# Minibinder variants against an HTH asnC-type domain-containing protein

The target was an HTH asnC-type domain-containing protein from Euryarchaeota.

Target sequence: MDQKDEKILEILKQDGRASYTDIAEEVNVSEGTVRNRVEKMQENSVIEKFSVQTGTRGSRAVVMVELRTGKDIEKVLKEFPEKIQIMEVAGEYDLVLEIERPSNREINNLLDDIRSIEGVDSTETYMVLNER

Starting binder sequence: ELDIEIENADGRIEFAFALDEGVDDQFVLARDPAGNPFMVFAERDADGRVAVHFNPLRAHRDMAYSVRVRDEDGNVYTATRDRGANSITIELR

Computed backbone of the complex, before any changes:
């Protein structure tokens, strides 16, 4: 990763649909060079995917999870519902979840499901009020 | 408007909760006397009956708590979770 690669990444982080021609002009390289550098960053997993960020819809929460000592984390993770972003963390908690559902009822049900998983000892939930 | 009470081994709190149409996206953050937070929200079912949901936001598998709802007519509804972190739902009549 050199300074031009970092600049290309910065532009794409702000606008993933930026044209390679516009990027090339800003970075002072050819369009072909931008294309080749982006392709290499995808091959090396520097760029993992292009996706969209949506506005706030429904209810969103962050959940800290404490797992029971001695449980196989991979087996516990297999019991988690789909469409949950899970981060395994080091610290007081073992997992951090980011969840979003269309309604408070669906968040409520999801929290109950998570807490019922064998190996989950406790959860601490932070309902998201606003994003700044 | 509903009068709501949450009780555990450390005591109880009471607060008022207003019912409005479209409340599925709204909740009240309530705390018991020990500072334990609860998400409280209400919804109407297909029959027009109101359900009030209580979800402990700091939850452990051995916790216990009770909730109480008083409606505008003075009817009292009570439910208890003797052990477990699962939410409580009270259906009003």
């Amino acid at each position: 990763m050199d300074q031009k690669d970092e600049k290309i990444l910065e532009i794409l982080k702000q606008d993933g649909r930026a044209s390679y021609t516009d990027i090339a002009e800003e970075v002072n390289v050819s369009e072909g060079t931008v294309r080749n550098r982006v392709e290499k960053m995808q091959e090396n997993s520097v760029i993992e995917k292009f996706s969209v960020q949506t506005g706030t819809r429904g209810s969103r929460a962050v959940v800290m999870v404490e797992l029971r000592t001695g449980k196989d984390i991979e087996k516990v993770l297999k019991e988690f519902p789909e469409k949950i972003q899970i981060m395994e963390v080091a610290g007081e908690y073992d997992l951090v979840l980011e969840i979003e559902r269309p309604s408070n009822r669906e968040i409520n049900n999801l929290l109950d499901d998570i807490r019922s998983i064998e190996g989950v000892d406790s959860t601490e939930t932070y309902m998201v009020l606003n994003e700044r | 408007e509903l009068d709501i009470e949450i009780e555990n081994a450390d005591g109880r709190i009471e607060f008022a909760f207003a019912l409005d149409e479209g409340v599925d996206d709204q909740f009240v953050l309530a705390r018991d006397p020990a500072g334990n937070p609860f998400m409280v929200f209400a919804e109407r079912d297909a029959d027009g009956r109101v359900a009030v949901h209580f979800n402990p936001l700091r939850a452990h598998r051995d916790m216990a708590y009770s909730v109480r709802v008083r409606d505008e007519d003075g009817n009292v509804y009570t439910a208890t979770r003797d052990r477990g972190a699962n939410s409580i739902t009270i259906e009003l009549r």

All structures and binding effects described here were predicted by computation rather than measured in a laboratory.

## D25E, F41K and E43G

Taken together, D25E, F41K and E43G appeared to strongly disfavor predicted binding. In the starting binder, Phe41 lay against the target's Asn104, Arg105 and Asn108, Glu43 formed a salt bridge with Arg105, and Asp25 only grazed the target. The variant could not be placed reliably. Trading an acid and an aromatic ring for glycine and lysine beside an arginine may have been costly, but the substitutions were not separated.

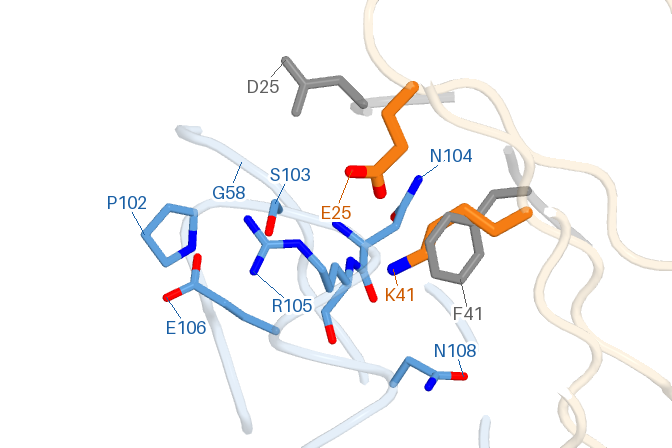
D25E and F41K laid onto the earlier pose near target Asn104, Arg105 and Asn108, with old side chains gray, new ones orange and target residues blue. Dashes in these pictures mark polar contacts in a single prediction; the text follows the consensus of the predictions, so the two can differ.

## N55F

According to the prediction, N55F made the binder worse at holding the target. Asn55, on the binder's fifth strand, hydrogen-bonded to the target's helical Asn108 and Arg115. Phenylalanine reached Ile107, Asn108 and Leu111 but could not make those bonds, and the added nonpolar contact apparently did not compensate.

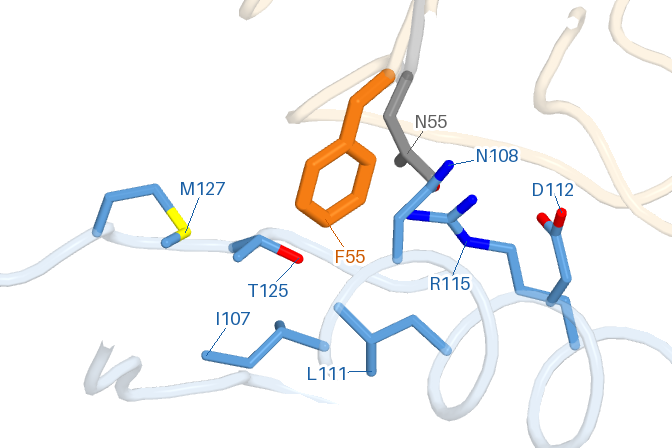
N55F with target Ile107, Asn108, Leu111 and Arg115.

## F27Y, N55I and R61E

The binder with F27Y, N55I and R61E was a much weaker predicted hit than the parent sequence, and its placement was uncertain. Phe27 had covered the target's Met127 and Leu129, and Arg61 had formed a salt bridge with target Asp121. Glu61 would bring like charges together there, while Ile55 could not replace asparagine's hydrogen bonds. Any of the three could have contributed.

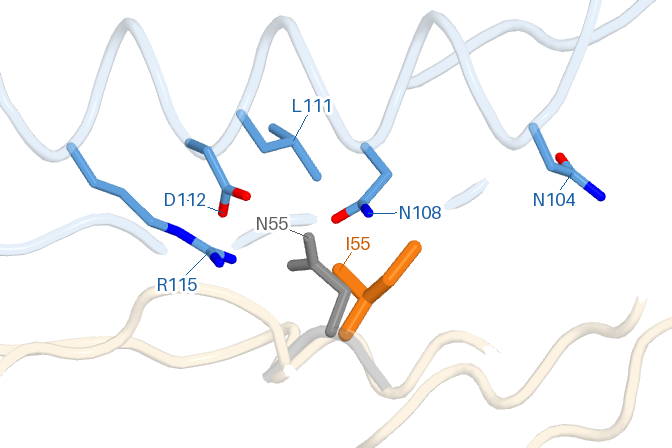
N55I with target Asn108, Leu111 and Arg115.

## H60T

H60T was best thought of as neutral for predicted binding and was not adopted at this point. His60, on the binder's sixth strand, rested against target Ser122, whereas threonine only brushed Asp121 and Ser122. The imidazole ring therefore seemed dispensable.

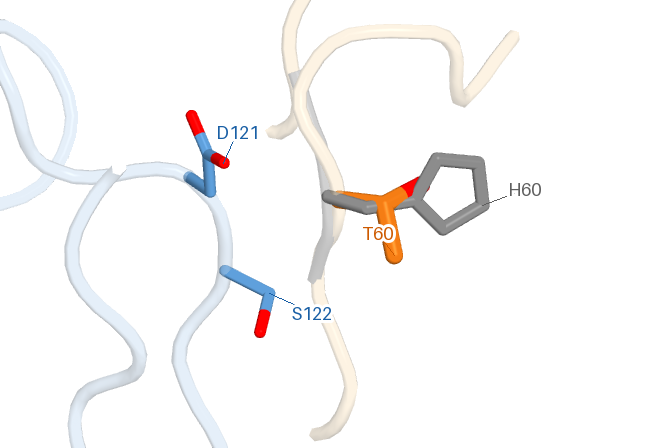
H60T with target Asp121 and Ser122.

## A59G

A59G, when placed in the parent sequence, shifted predicted binding sharply for the worse. Binder residue 59 kept its backbone pairing with target Thr123 but lost its methyl contact with Arg115, and the binder's Gln26 lost a backbone hydrogen bond to Asn104. Glycine's flexibility may also have loosened the pairing strand.

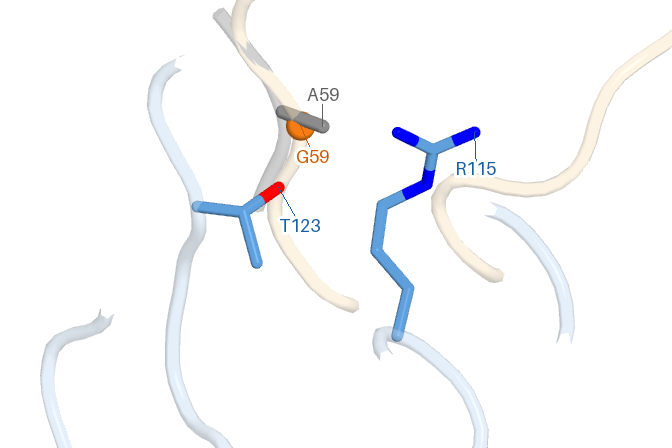
A59G with target Arg115 and Thr123.

## D25N, H60T and A85G

As a group, D25N, H60T and A85G appeared to favor predicted binding, and the variant became the parent sequence. Where the binder's Asp25 had hardly engaged, Asn25 hydrogen-bonded to the backbone of target Pro102 and Asn104 and lay against Ser103. Unlike a carboxylate, an amide can donate hydrogen bonds as well as accept them. Thr60 retained contact with Ser122, and Gly85 kept the backbone bond to Arg115. Asn25 was a plausible source of the gain, though D25N was never tested alone.

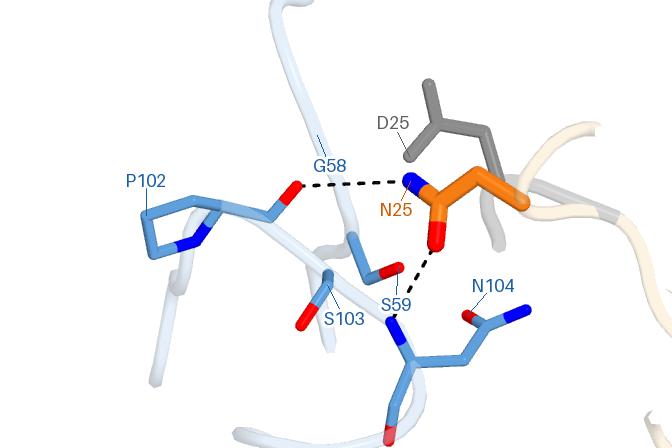
D25N with target Pro102, Ser103 and Asn104.

## A59H and S87N

The prediction had A59H and S87N making the binder far worse at holding the target. His59 preserved alanine's contacts with target Arg115 and Thr123. Ser87, in a binder loop, had hydrogen-bonded to Asn108 and Asp112, and asparagine bonded to both while also reaching Arg115. However, the binder's Gly85 lost its bond to Arg115, and Asn25 lost part of its hold. The larger side chains may have disturbed the surrounding fit.

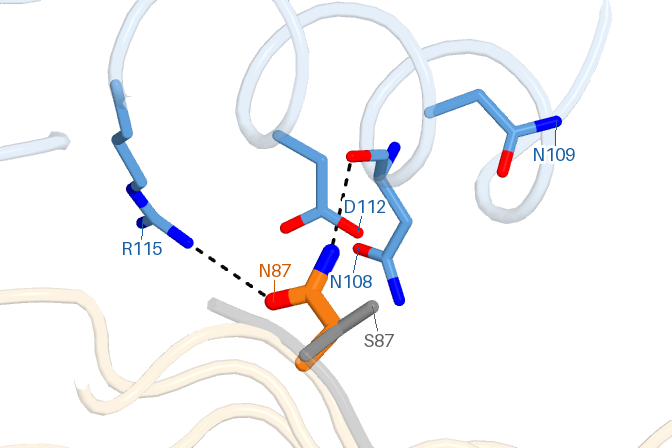
S87N with target Asn108, Asp112 and Arg115.

## N25L

With N25L, the binder was a much weaker predicted hit than the parent sequence. Leucine could not reproduce Asn25's hydrogen bonds to the target backbone at Pro102 and Asn104. It only skimmed Asn104, and the binder moved on the target. This single substitution suggested that the amide helped anchor the loop.

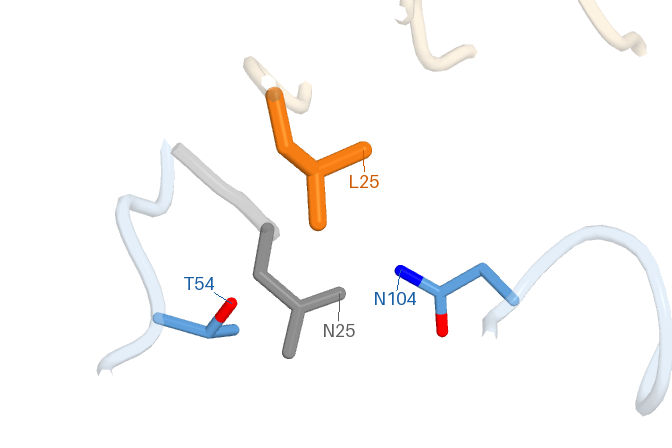
N25L with target Thr54 and Asn104, the old binder laid onto the new pose.

## N25I and N86I

N25I with N86I amounted to a large downgrade in predicted binding. Ile86 touched target Asp112, as Asn86 had. The binder shifted, however, with Ile25 and Phe27 pairing through their backbones with target Val52 and Phe50, and Phe27 leaving Met127. As with Leu25, losing the amide may have released the loop.

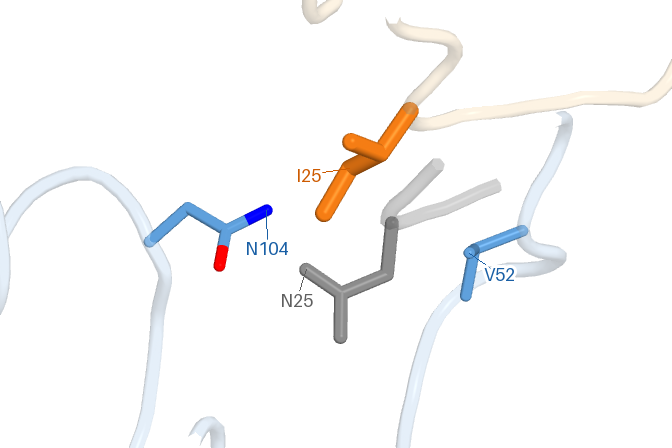
N25I with target Val52 and Asn104, the old binder laid onto the new pose.

## E5T

E5T, introduced into the parent sequence, left predicted binding about where it was and was not kept. Neither glutamate nor threonine at this site on the binder's first strand made a lasting contact with the target.

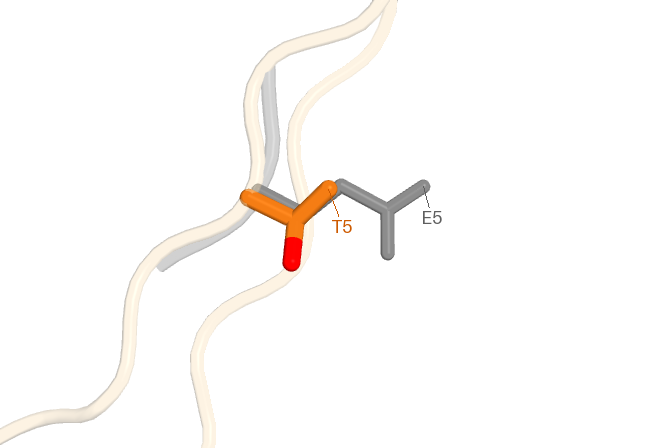
E5T, with no target residue near enough to be drawn.

## F54V and R61L

Taken together, F54V and R61L appeared neutral for predicted binding, and neither was retained. The binder's Phe54 had only grazed target Asn108, and valine made no stable contact. Leu61 gave up arginine's hydrogen bonds to the backbone of target Ile117 and Val120, but kept the backbone pairing and packing with Asp121. It also removed a positive charge near target Arg68, which may have offset the loss.

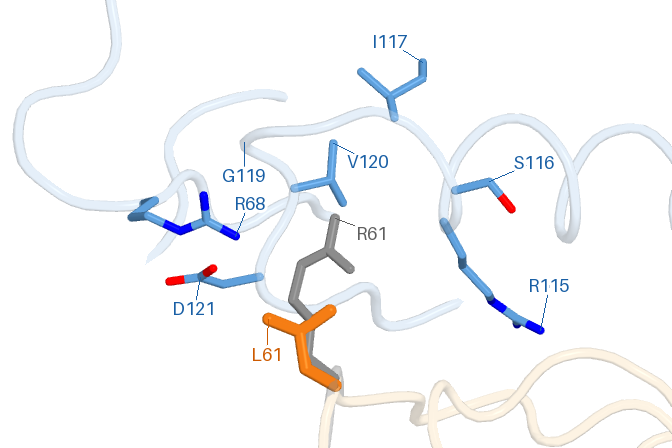
R61L with target Arg68, Ile117, Val120 and Asp121.

## F41I and L57I

According to the prediction, F41I and L57I left the binder far worse at holding the target, with no dependable placement. Phe41 had spanned target Asn104, Arg105 and Asn108, while Leu57 both paired with and leaned on Thr125. Isoleucine branches close to the backbone and may have fitted either site poorly.

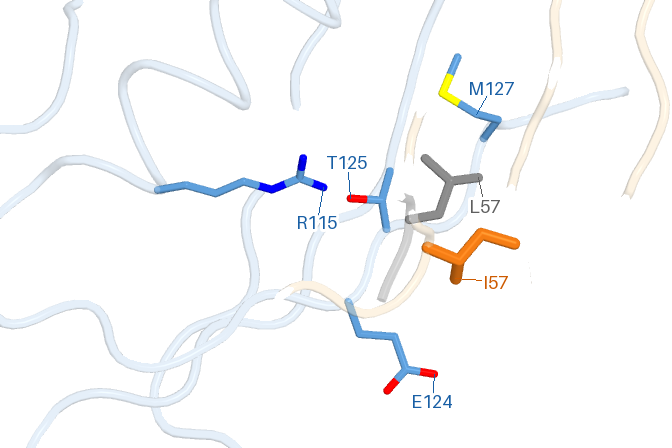
L57I with target Arg115, Thr125 and Met127.

## N86A

The binder with N86A was a predicted hit comparable to the parent sequence, which stayed unchanged. Shortening this binder loop residue reduced its contact with target Asp112 to a light touch, so asparagine seemed to contribute little here.

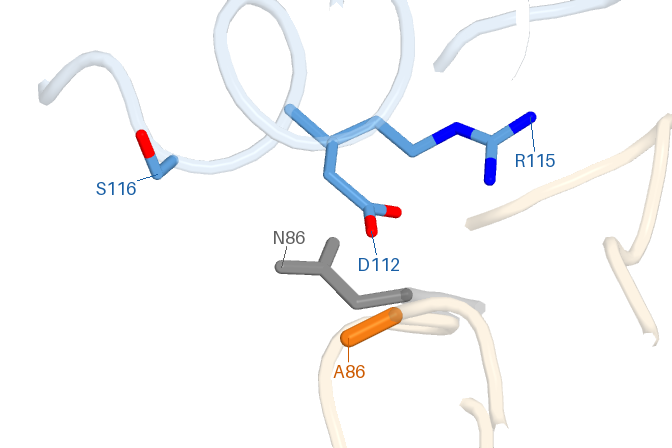
N86A with target Asp112, Arg115 and Ser116.

## G84N and N86L

G84N with N86L counted as an upgrade to predicted binding, and both were carried forward. Asn84 stayed at the fringe of target Arg115, like glycine before it, and Leu86 lay against Asp112, like asparagine. The contacts did not explain the gain, and neither substitution was tested alone.

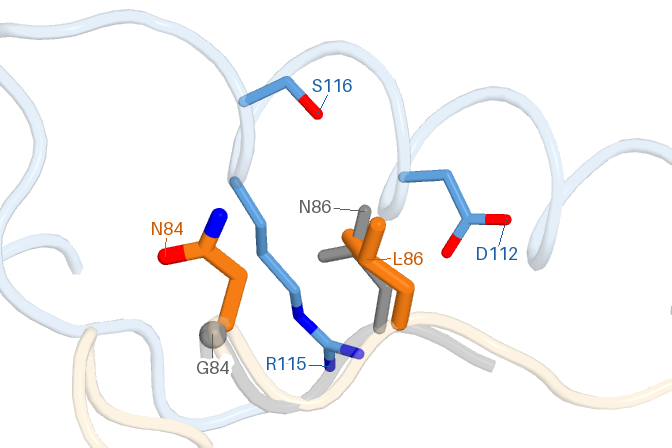
N86L and G84N with target Asp112, Arg115 and Ser116.

## F41Y and L57M

F41Y and L57M, placed in the parent sequence, shifted predicted binding very unfavorably. Tyr41 kept phenylalanine's contacts and added hydrogen bonds to target Asn108 and the backbone of Asn104 and Arg105. Met57 preserved leucine's interactions with Thr125. Nothing in these contacts accounted for the drop, a reminder that extra hydrogen bonds need not improve a design.

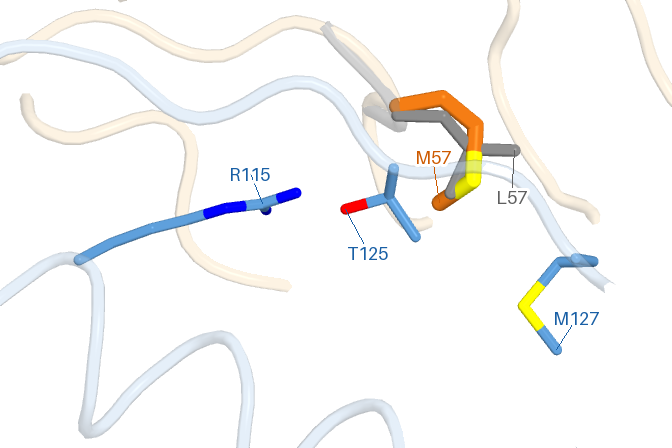
L57M with target Arg115, Thr125 and Met127.

## N25F, L57V and L86Y

In combination, N25F, L57V and L86Y appeared to strongly disfavor predicted binding. Phe25 lost asparagine's backbone bond to target Asn104. Val57 still paired with Thr125 but seemed too short to pack there, and Tyr86 lay against Arg115, holding Asp112 through its backbone. The binder moved, and its Phe41 left Arg105 and Asn108. No single substitution could be blamed.

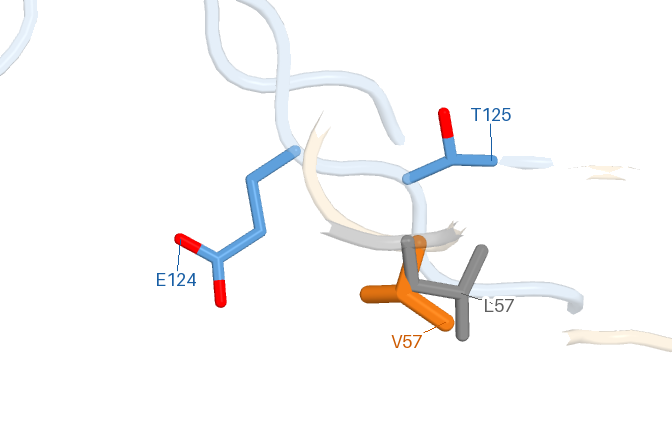
L57V with target Glu124 and Thr125, the old binder laid onto the new pose.

## M39F

By the prediction, M39F made the binder much worse at holding the target. Met39, on the binder's fourth strand, touched target Met127, and phenylalanine kept that contact while adding Asn104. The contacts gave no clear cause, although a rigid ring may have fitted less well than a flexible chain.

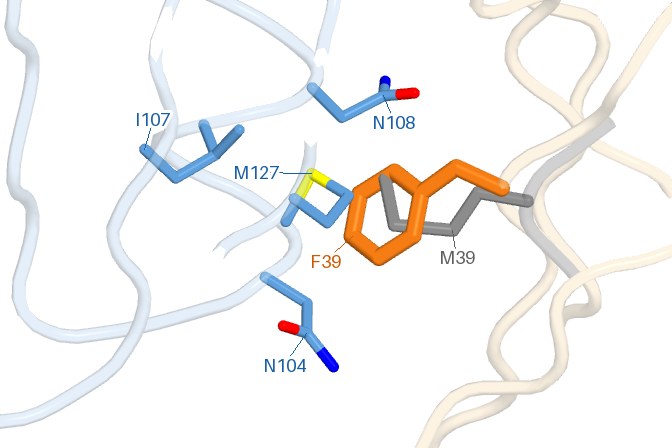
M39F with target Asn104, Asn108 and Met127.

## F41L, A59T and N84E

The binder carrying F41L, A59T and N84E was a far weaker predicted hit than the parent sequence. Leu41 reached target Asn104 but, unlike phenylalanine, missed Arg105 and Asn108. Thr59 added a hydrogen bond to Thr123, and Glu84 remained peripheral. The binder's Asn25 and Gln26 lost backbone bonds to Asn104, and Phe27 left Met127. Reduced coverage at position 41 was one possible cause.

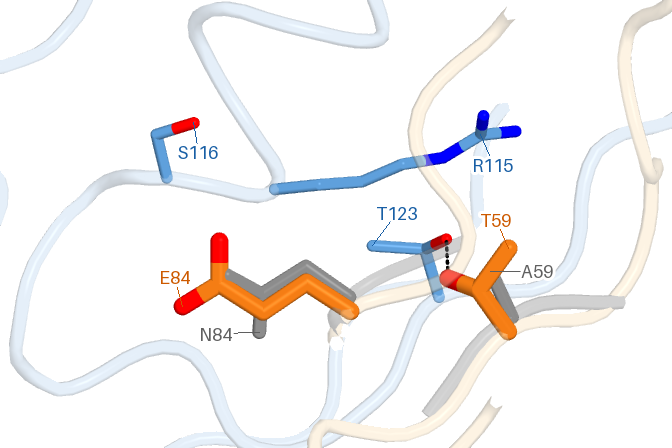
A59T and N84E with target Arg115, Ser116 and Thr123.

## H53Y

H53Y was an upgrade to predicted binding and was carried forward. Both histidine and tyrosine, on the binder's fifth strand, lay against target Arg105. No new partner appeared, but the larger, electron-rich ring may have offered arginine a better surface.

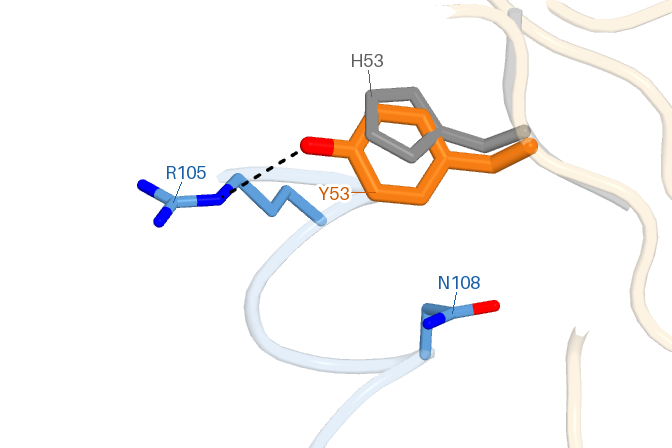
H53Y with target Arg105 and Asn108.

## Final design and the target's preferences

The best design combined D25N, H53Y, H60T, G84N, A85G and N86L. It was predicted to bind far better than the starting binder, with a confidently modelled interface.

Final binder sequence: ELDIEIENADGRIEFAFALDEGVDNQFVLARDPAGNPFMVFAERDADGRVAVYFNPLRATRDMAYSVRVRDEDGNVYTATRDRNGLSITIELR

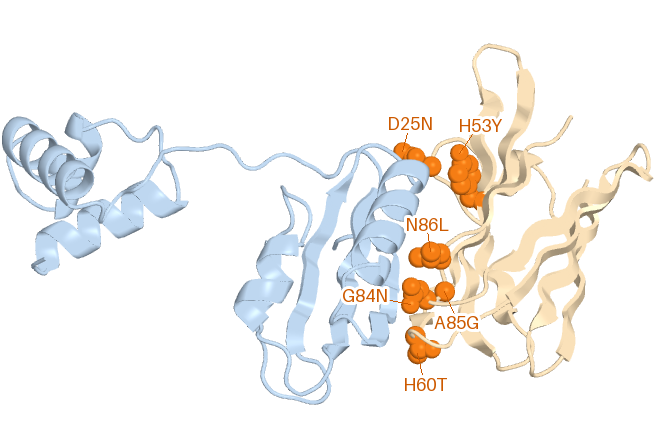
The final complex, with the target pale blue, the binder pale orange and side chains that differ from the start as orange spheres.

The predictions favored a binder that paired its backbone with the target's strand, through residues 57, 59 and 61 opposite target Thr125, Thr123 and Asp121. Leucine at 57 and alanine at 59 were the preferred side chains. Glycine at 59 was harmful alone, while the other replacements at both sites fared poorly in combinations. The binder's Arg58 supplied a salt bridge to target Glu124.

Along the target's helix, the predictions favored aromatic binder residues, Phe41 and Tyr53, against Arg105, and small polar ones, Asn55 and Ser87, bonding to Asn108 and to Arg115 or Asp112. The best designs also had Asn25 against the target backbone at Pro102 and Asn104, with Phe27 and a flexible Met39 covering target Met127. Leu86 beside Asp112 was favored together with Asn84, while binder positions 5, 54, 60 and 61 tolerated some change.

The predictions argued against nonpolar side chains at binder positions 25 and 55 and against phenylalanine at 39. Every variant that replaced Phe41 also did badly, though each carried other substitutions.